Designing a minibinder against alkyl hydroperoxide reductase E

The target is alkyl hydroperoxide reductase E: MGMTHASPRTALTGQPAPDFTLPSSGGDPVTLSSYRGHKNVVLVFYPLDFSPVCSMQLPEYSGRQDDFGDAGAVVLGVNRDSVYAHRAWAAEYGIEVPLLADMNLKVAHEYGVAIDERGTSQRAVFVIDREGVVRFEYVEEKTGDYTLRPEQVLAKVREL

The starting binder is: QEYSPELQEIIEYINIMIKAYRNLPGYSLAEKKRAARRNLRGYIAYHPELSEEDREKLYAYAERIEKEEFGDV

Predicted structure:
Amino acid sequence: MGMTHASPRTALTGQPAPDFTLPSSGGDPVTLSSYRGHKNVVLVFYPLDFSPVCSMQLPEYSGRQDDFGDAGAVVLGVNRDSVYAHRAWAAEYGIEVPLLADMNLKVAHEYGVAIDERGTSQRAVFVIDREGVVRFEYVEEKTGDYTLRPEQVLAKVREL
Amino acid sequence: QEYSPELQEIIEYINIMIKAYRNLPGYSLAEKKRAARRNLRGYIAYHPELSEEDREKLYAYAERIEKEEFGDV
């Protein structure tokens, strides 16, 4: 038996990002395609609000929000938690990045990062350009890993 | 039944999320319990359409299911 074909999570690079409309911690729903022609999008999938690694990761993105903005990008967090959990978590940790509620994991499935047996997504980042095309994707090998840091993602955004 | 259809949807969400936290690898049971409790308390407290009586019912439910799934850690 030769090489296994692992999940084709990298299959989206070079292709249109799956569109969505999701409830947001910021109030109004967010539609990904609303950024087409205007902003690059950094889409951050993370397993669960309040978990220890996520509680380091999302504040780090918030602390870099001005740098992403200067590079013409918005950062959006996504997991299956409700917007109500998102708001509570954001208030406690000072998270200013909009957090999107993918409560049925539909968007996580469309991006190939859903883990049905756990009921969460993987930790993953997608960089989507102004034409709505995925230009970079990275999926952490283990749920507890946080190896791709905001500075590295910002470098990818700056290459657009 | 003491739960309205709206509360039953919330109960279903609570059950799903407790299981998601329980199944989260790489953390102690105590860490998972703590994260789950904070998620559920935030959800219930920030939910805009709940009466105080309904919040109390949901807090009681969450306490029971947290104890059932995580014990006293």
């Amino acid at each position: 038996m030769g090489m296994t074909h692992a999940s084709p999570r990298t299959a989206l690079t070079g292709q249109p990002a799956p569109d969505f409309t999701l409830p947001s911690s910021g109030g109004d729903p967010v539609t990904l395609s609303s950024y087409r022609g205007h902003k690059n999008v950094v889409l951050v999938f993370y397993p669960l609000d309040f978990s220890p690694v996520c509680s380091m990761q999302l504040p780090e993105y918030s602390g870099r929000q001005d740098d992403f903005g200067d590079a013409g990008a918005v950062v959006l967090g996504v997991n299956r938690d409700s917007v109500y959990a998102h708001r509570a978590w954001a208030a406690e940790y000072g998270i200013e990045v909009p957090l999107l509620a993918d409560m049925n994991l539909k968007v996580a499935h469309e991006y190939g990062v859903a883990i049905d047996e756990r009921g969460t997504s993987q930790r993953a980042v997608f960089v989507i350009d102004r034409e709505g095309v995925v230009r970079f994707e990275y999926v952490e090998e283990k749920t507890g890993d946080y190896t791709l840091r905001p500075e590295q993602v910002l470098a990818k955004v700056r290459e657009l | 039944q003491e739960y309205s259809p709206e509360l039953q949807e919330i109960i279903e969400y609570i059950n799903i999320m407790i299981k998601a936290y329980r199944n989260l690898p790489g953390y102690s049971l105590a860490e998972k319990k703590r994260a789950a409790r904070r998620n559920l308390r935030g959800y219930i407290a920030y939910h805009p359409e709940l009466s105080e009586e309904d919040r109390e019912k949901l807090y009681a439910y969450a306490e029971r299911i947290e104890k059932e799934e995580f014990g006293d850690v």

All structures and binding effects described here are computed predictions, not measurements.

The binder's A20, in its first helix, rests against the target's L48. Which way does A20R move binding? Upward: predicted binding improves. Arginine keeps L48 and reaches the target's R80, although the binder's Y13 loses the target's S82 and its M17 loses R80. The longer chain may cover enough surface to offset the neighboring positive charges. This design becomes the parent, the best so far, on which further replacements are made.

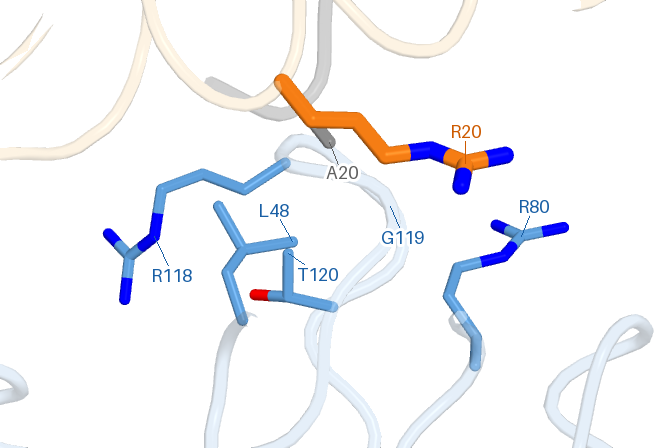
A20R near target L48 and R80, with the old side chain gray, the new one orange and target residues blue. Dashes in these pictures mark polar contacts in a single prediction; only those that persist from model to model count as bonds in the text.

The binder's R20 now touches target L48 and R80, while its E66, in the third helix, has no steady target contact. Where does R20E with E66M stand? Far behind the parent in predicted binding, with no reliable bound arrangement. An acid beside R80 looks attractive, but the pair is dropped, and neither replacement can be blamed alone.

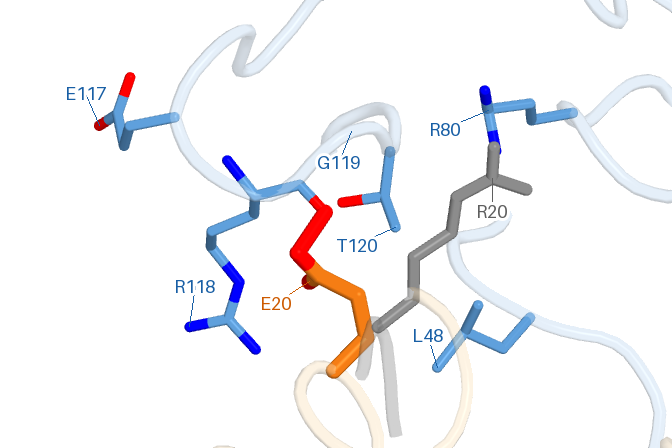
R20E near target L48, R80 and R118.

In the binder's second helix, R38 lies against target F50 and forms a salt bridge with target E92. How would R38L change the interaction? It is predicted to weaken it greatly, leaving the binder's placement uncertain. Leucine is shorter and uncharged, so losing the salt bridge is a likely cause. R38 stays.

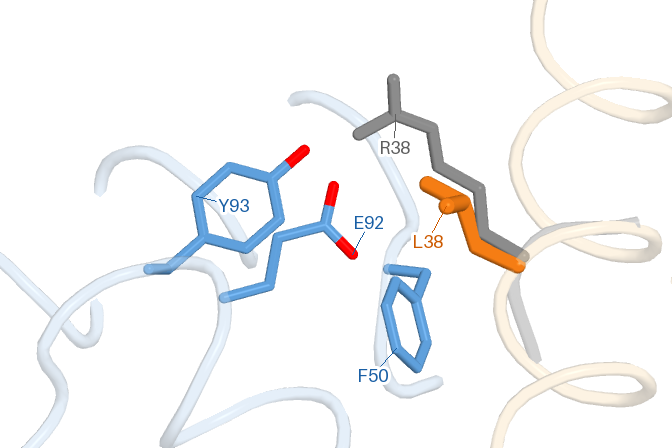
R38L overlaid on the parent's pose, near target F50, E92 and Y93.

The binder's A35, on the same helix, also touches target F50. In which direction does A35L take binding? Sharply downward, by prediction, and no convincing complex emerges. Leucine could suit an aromatic neighbor, but this spot probably lacks the room, and alanine is retained.

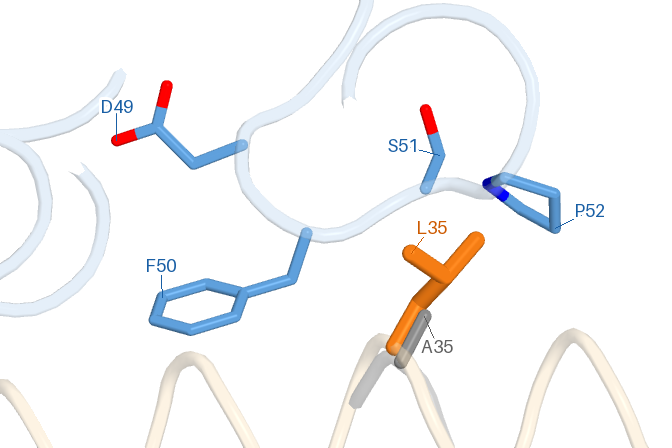
A35L overlaid on the parent's pose, near target D49, F50 and S51.

Further along that helix, the binder's Y46 meets target Y84, R87 and A88. Where does Y46H place the design? Far behind the parent in modelled binding. Histidine keeps Y84 and A88 but loses R87, while the binder's R38 adds packing against target E92. The smaller, more polar ring probably covers this target helix less well, and it is not kept.

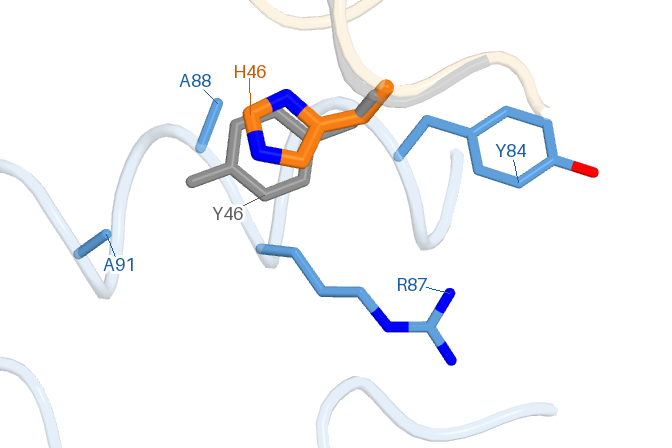
Y46H near target Y84, R87 and A88.

How would a larger ring, Y46W, affect binding at that same patch? The prediction is a much weaker interaction, without a dependable pose. Tryptophan may be too bulky or differently shaped for the site, suggesting that aromatic character alone is insufficient. The parent keeps Y46.

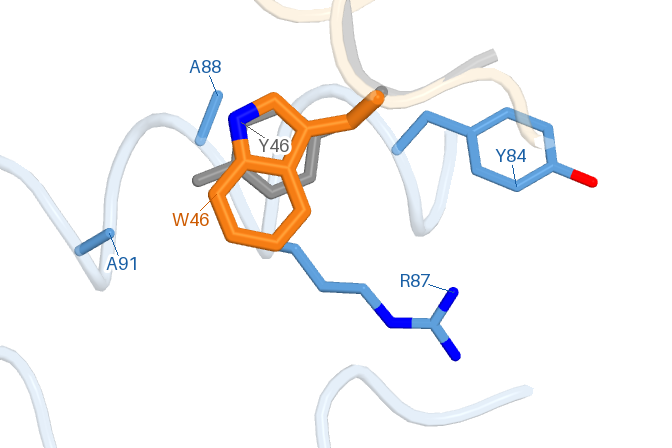
Y46W near target Y84, R87 and A88.

The binder's Y21, in the first helix, touches target L48 and hydrogen bonds to the backbone of target D49. Which way does Y21M shift binding? Predicted binding falls steeply, and the binder has no clear placement. Methionine is hydrophobic but lacks both the ring and the hydroxyl, either of which may matter. Y21 stays.

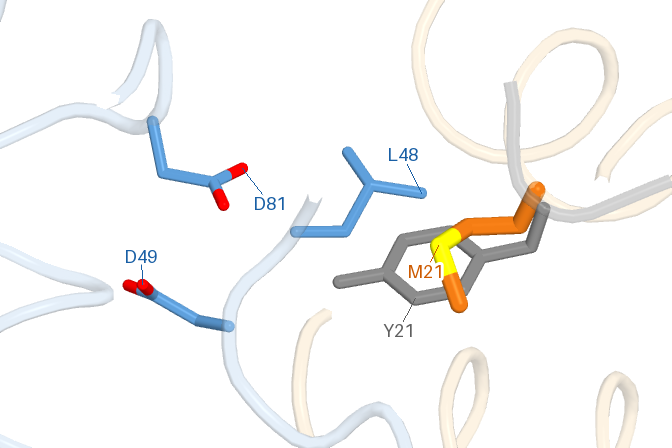
Y21M overlaid on the parent's pose, near target L48, D49 and D81.

The binder's N39, in the second helix, touches target F50 and hydrogen bonds to target D81, while its loop residue P48 meets target Y84. How does N39Y with P48F compare with the parent? It is predicted to trail far behind and is dropped. With no trustworthy complex, crowding and a lost hydrogen bond are only possibilities, and either replacement could be responsible.

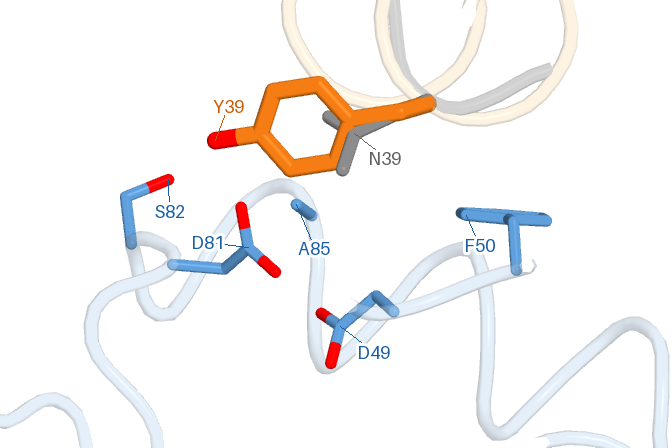
N39Y overlaid on the parent's pose, near target F50 and D81.

The binder's P25, in the loop after the first helix, touches target R118. What would P25E do together with N39E, which replaces the binder's link to target F50 and D81? It would greatly weaken predicted binding, leaving the pose unresolved. Glutamate might repel D81, or losing proline might loosen the loop. Neither replacement is kept.

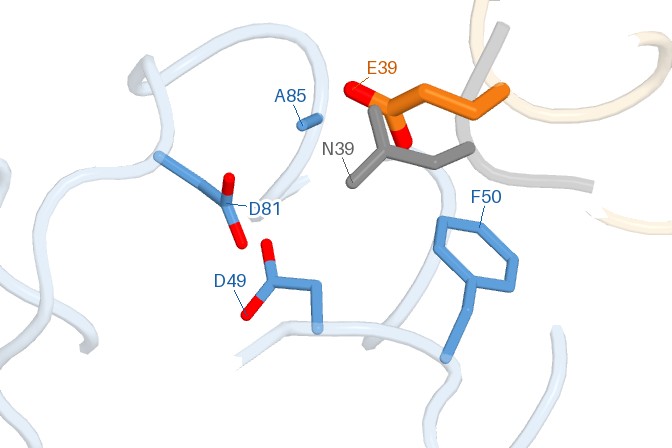
N39E near target D49, F50 and D81.

In that loop, the binder's Y27 lies against target P52 and V53 and hydrogen bonds to the V53 backbone. Which way does binding go with Y27S? Far downward in the prediction, with no settled pose. Serine keeps a hydroxyl but probably cannot match tyrosine's reach or cover this nonpolar patch. Y27 stays.

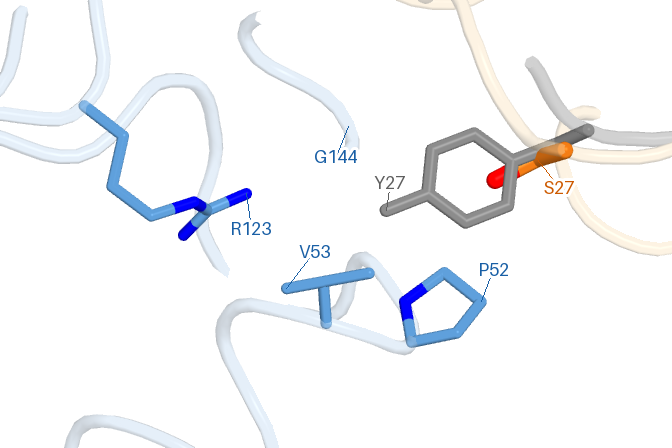
Y27S near target P52 and V53.

The binder's loop residue L24 touches target L48, and its N39 meets target F50 and D81. Where does L24E with N39Q land? Far behind the parent in computed binding, with its placement in doubt. A charge beside L48 could be costly, as could a longer amide that misses D81. The design cannot separate these effects and is set aside.

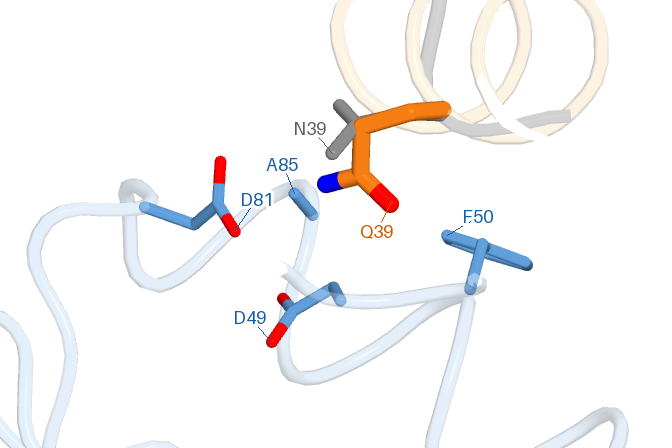
N39Q overlaid on the parent's pose, near target F50 and D81.

How would Y27D, replacing the binder's ring against target P52 and V53, change the interaction? It is expected to weaken it greatly. Aspartate retains P52, which the binder's E31 now also touches, but loses both the packing and the hydrogen bond at V53. That loss probably contributes, and the parent is unchanged.

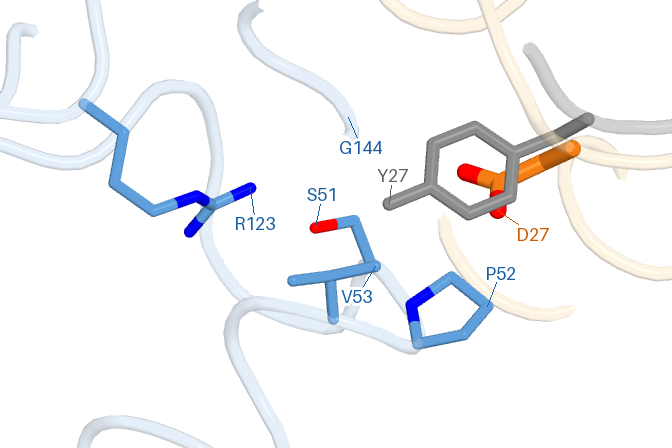
Y27D near target S51, P52 and V53.

The binder's P25 touches target R118, and its Y46 covers target Y84, R87 and A88. In which direction do P25Y and Y46Q together move binding? Strongly downward, by prediction, with no credible pose to inspect. Losing the ring at 46 is a plausible cause, but the loop replacement may also matter. Both are dropped.

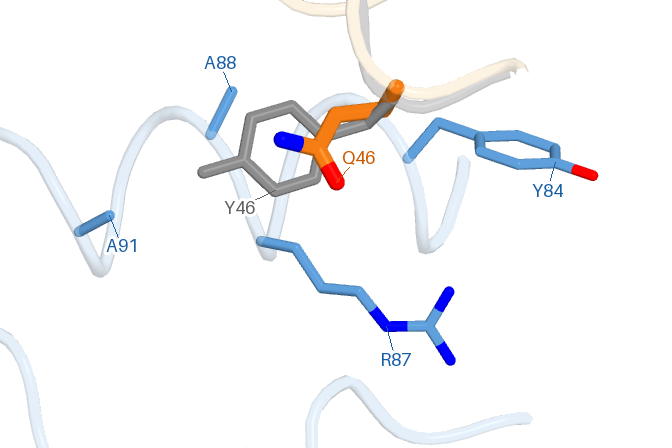
Y46Q near target Y84, R87 and A88.

The binder's R20 contacts target L48 and R80, with its charge close to that of R80. Where does R20L stand? Ahead of the parent in predicted binding. Leucine keeps both contacts and adds target G119. It probably supplies the nonpolar bulk that alanine lacks without arginine's repulsion. L20 is carried forward in the new parent.

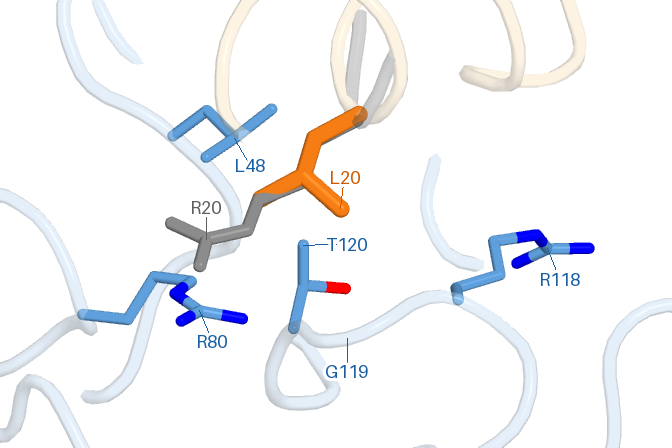
R20L near target L48, R80 and G119.

The binder's L24 touches target L48, while its Y43, in the second helix, rests against target S82 and Y84. How would L24M with Y43E alter the interaction? The pair is predicted to strengthen it. Methionine keeps L48 and reaches target S51, and glutamate hydrogen bonds to S82 while still touching Y84. The gain could come from the flexible nonpolar chain, the new hydrogen bond or both. Both replacements join L20 in the parent.

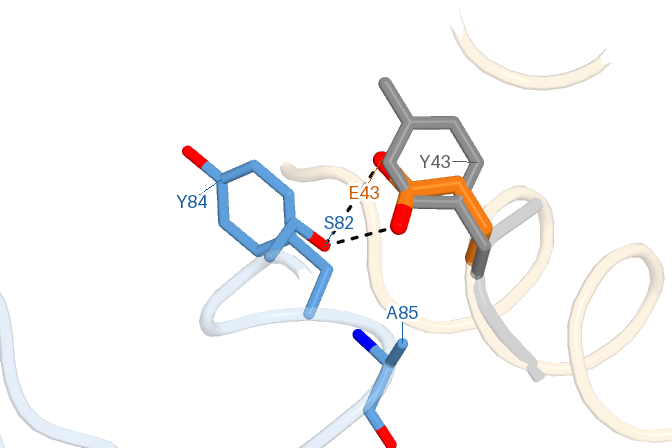
Y43E near target S82, Y84 and A85.

The binder's N39 still touches target F50 and hydrogen bonds to target D81. Which way does N39R move binding? Neither way, as predicted binding is about the same. Arginine keeps F50, adds target A85 and forms a salt bridge with D81. The binder's Y13 and M17 also engage target R80, and its Y21 hydrogen bonds to D81. The contacts do not explain why no gain follows, and N39 stays.

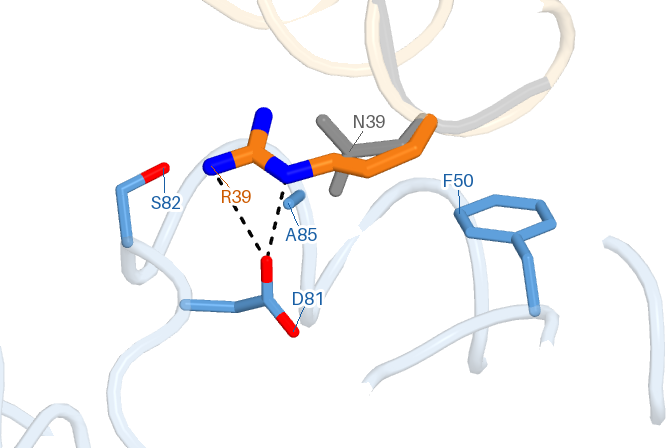
N39R near target F50, D81 and A85.

The binder's H47, just past the second helix, leans on target Y84. Where does H47Y stand against the parent? Roughly level in modelled binding. Tyrosine touches the same residue and finds no new partner, which may be why it adds little. H47 is retained.

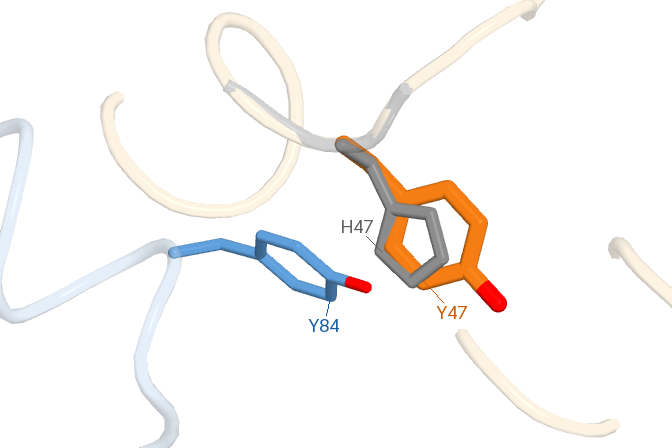
H47Y near target Y84.

How would Y46F, removing the hydroxyl from the binder's ring against target Y84, R87 and A88, change the interaction? By prediction, it likely wouldn't. Phenylalanine preserves those contacts, suggesting that ring size and shape matter more than the hydroxyl. The parent keeps Y46.

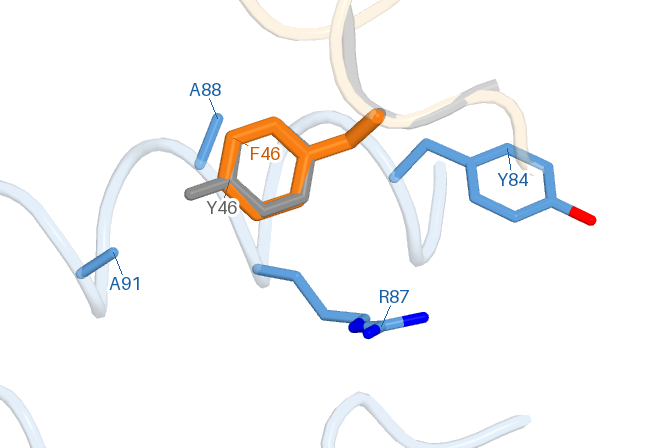
Y46F near target Y84, R87 and A88.

The binder's Y27 still covers target P52 and V53 and bonds to the V53 backbone. Which way does Y27E take binding? Downward: predicted binding deteriorates. Glutamate touches only P52, although the binder's Y21 gains packing against target D49. As with aspartate, losing V53 is the likely cost, and the replacement is dropped.

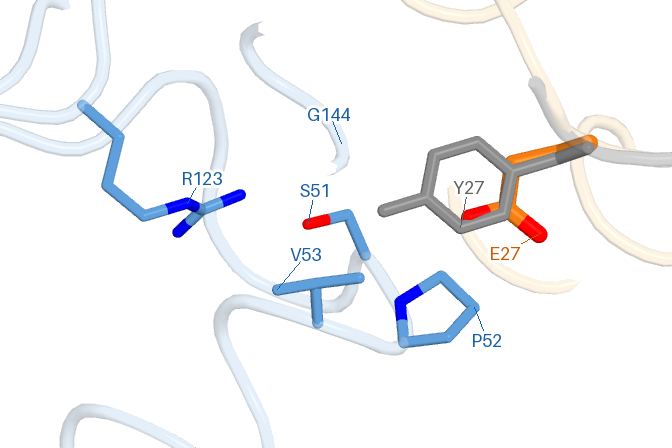
Y27E near target S51, P52 and V53.

The best design carries A20L, L24M and Y43E, and is predicted to bind far better than the start, with a confidently modelled interface: QEYSPELQEIIEYINIMIKLYRNMPGYSLAEKKRAARRNLRGEIAYHPELSEEDREKLYAYAERIEKEEFGDV

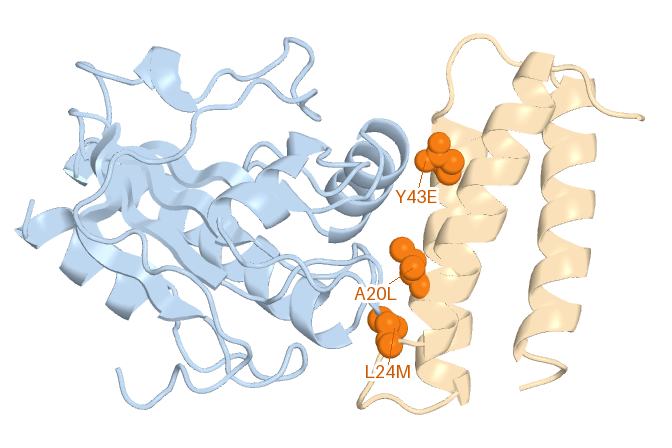
The final complex, with the target pale blue, the binder pale orange and side chains that differ from the start as orange spheres.

For this target, the predictions favor nonpolar cover around its L48, with leucine at binder position 20 and tyrosine at 21, which also bonds to the target's D49 backbone. Methionine at binder position 24 and glutamate at 43, facing target S82, are favored as a pair. Target P52 and V53 are best served by tyrosine at 27, and the helix bearing target Y84, R87 and A88 by tyrosine or phenylalanine at 46. Around target F50, the preferred binder residues are a small alanine at 35, arginine at 38 to pair with target E92, and asparagine or arginine at 39 to engage target D81.

On the binder, the predictions argue against methionine at 21, serine or acids at 27, leucine at 35 or 38, and histidine or tryptophan at 46. Glutamate at 20 or 24, and tyrosine, glutamate or glutamine at 39, are less certain liabilities because each appears only alongside another replacement.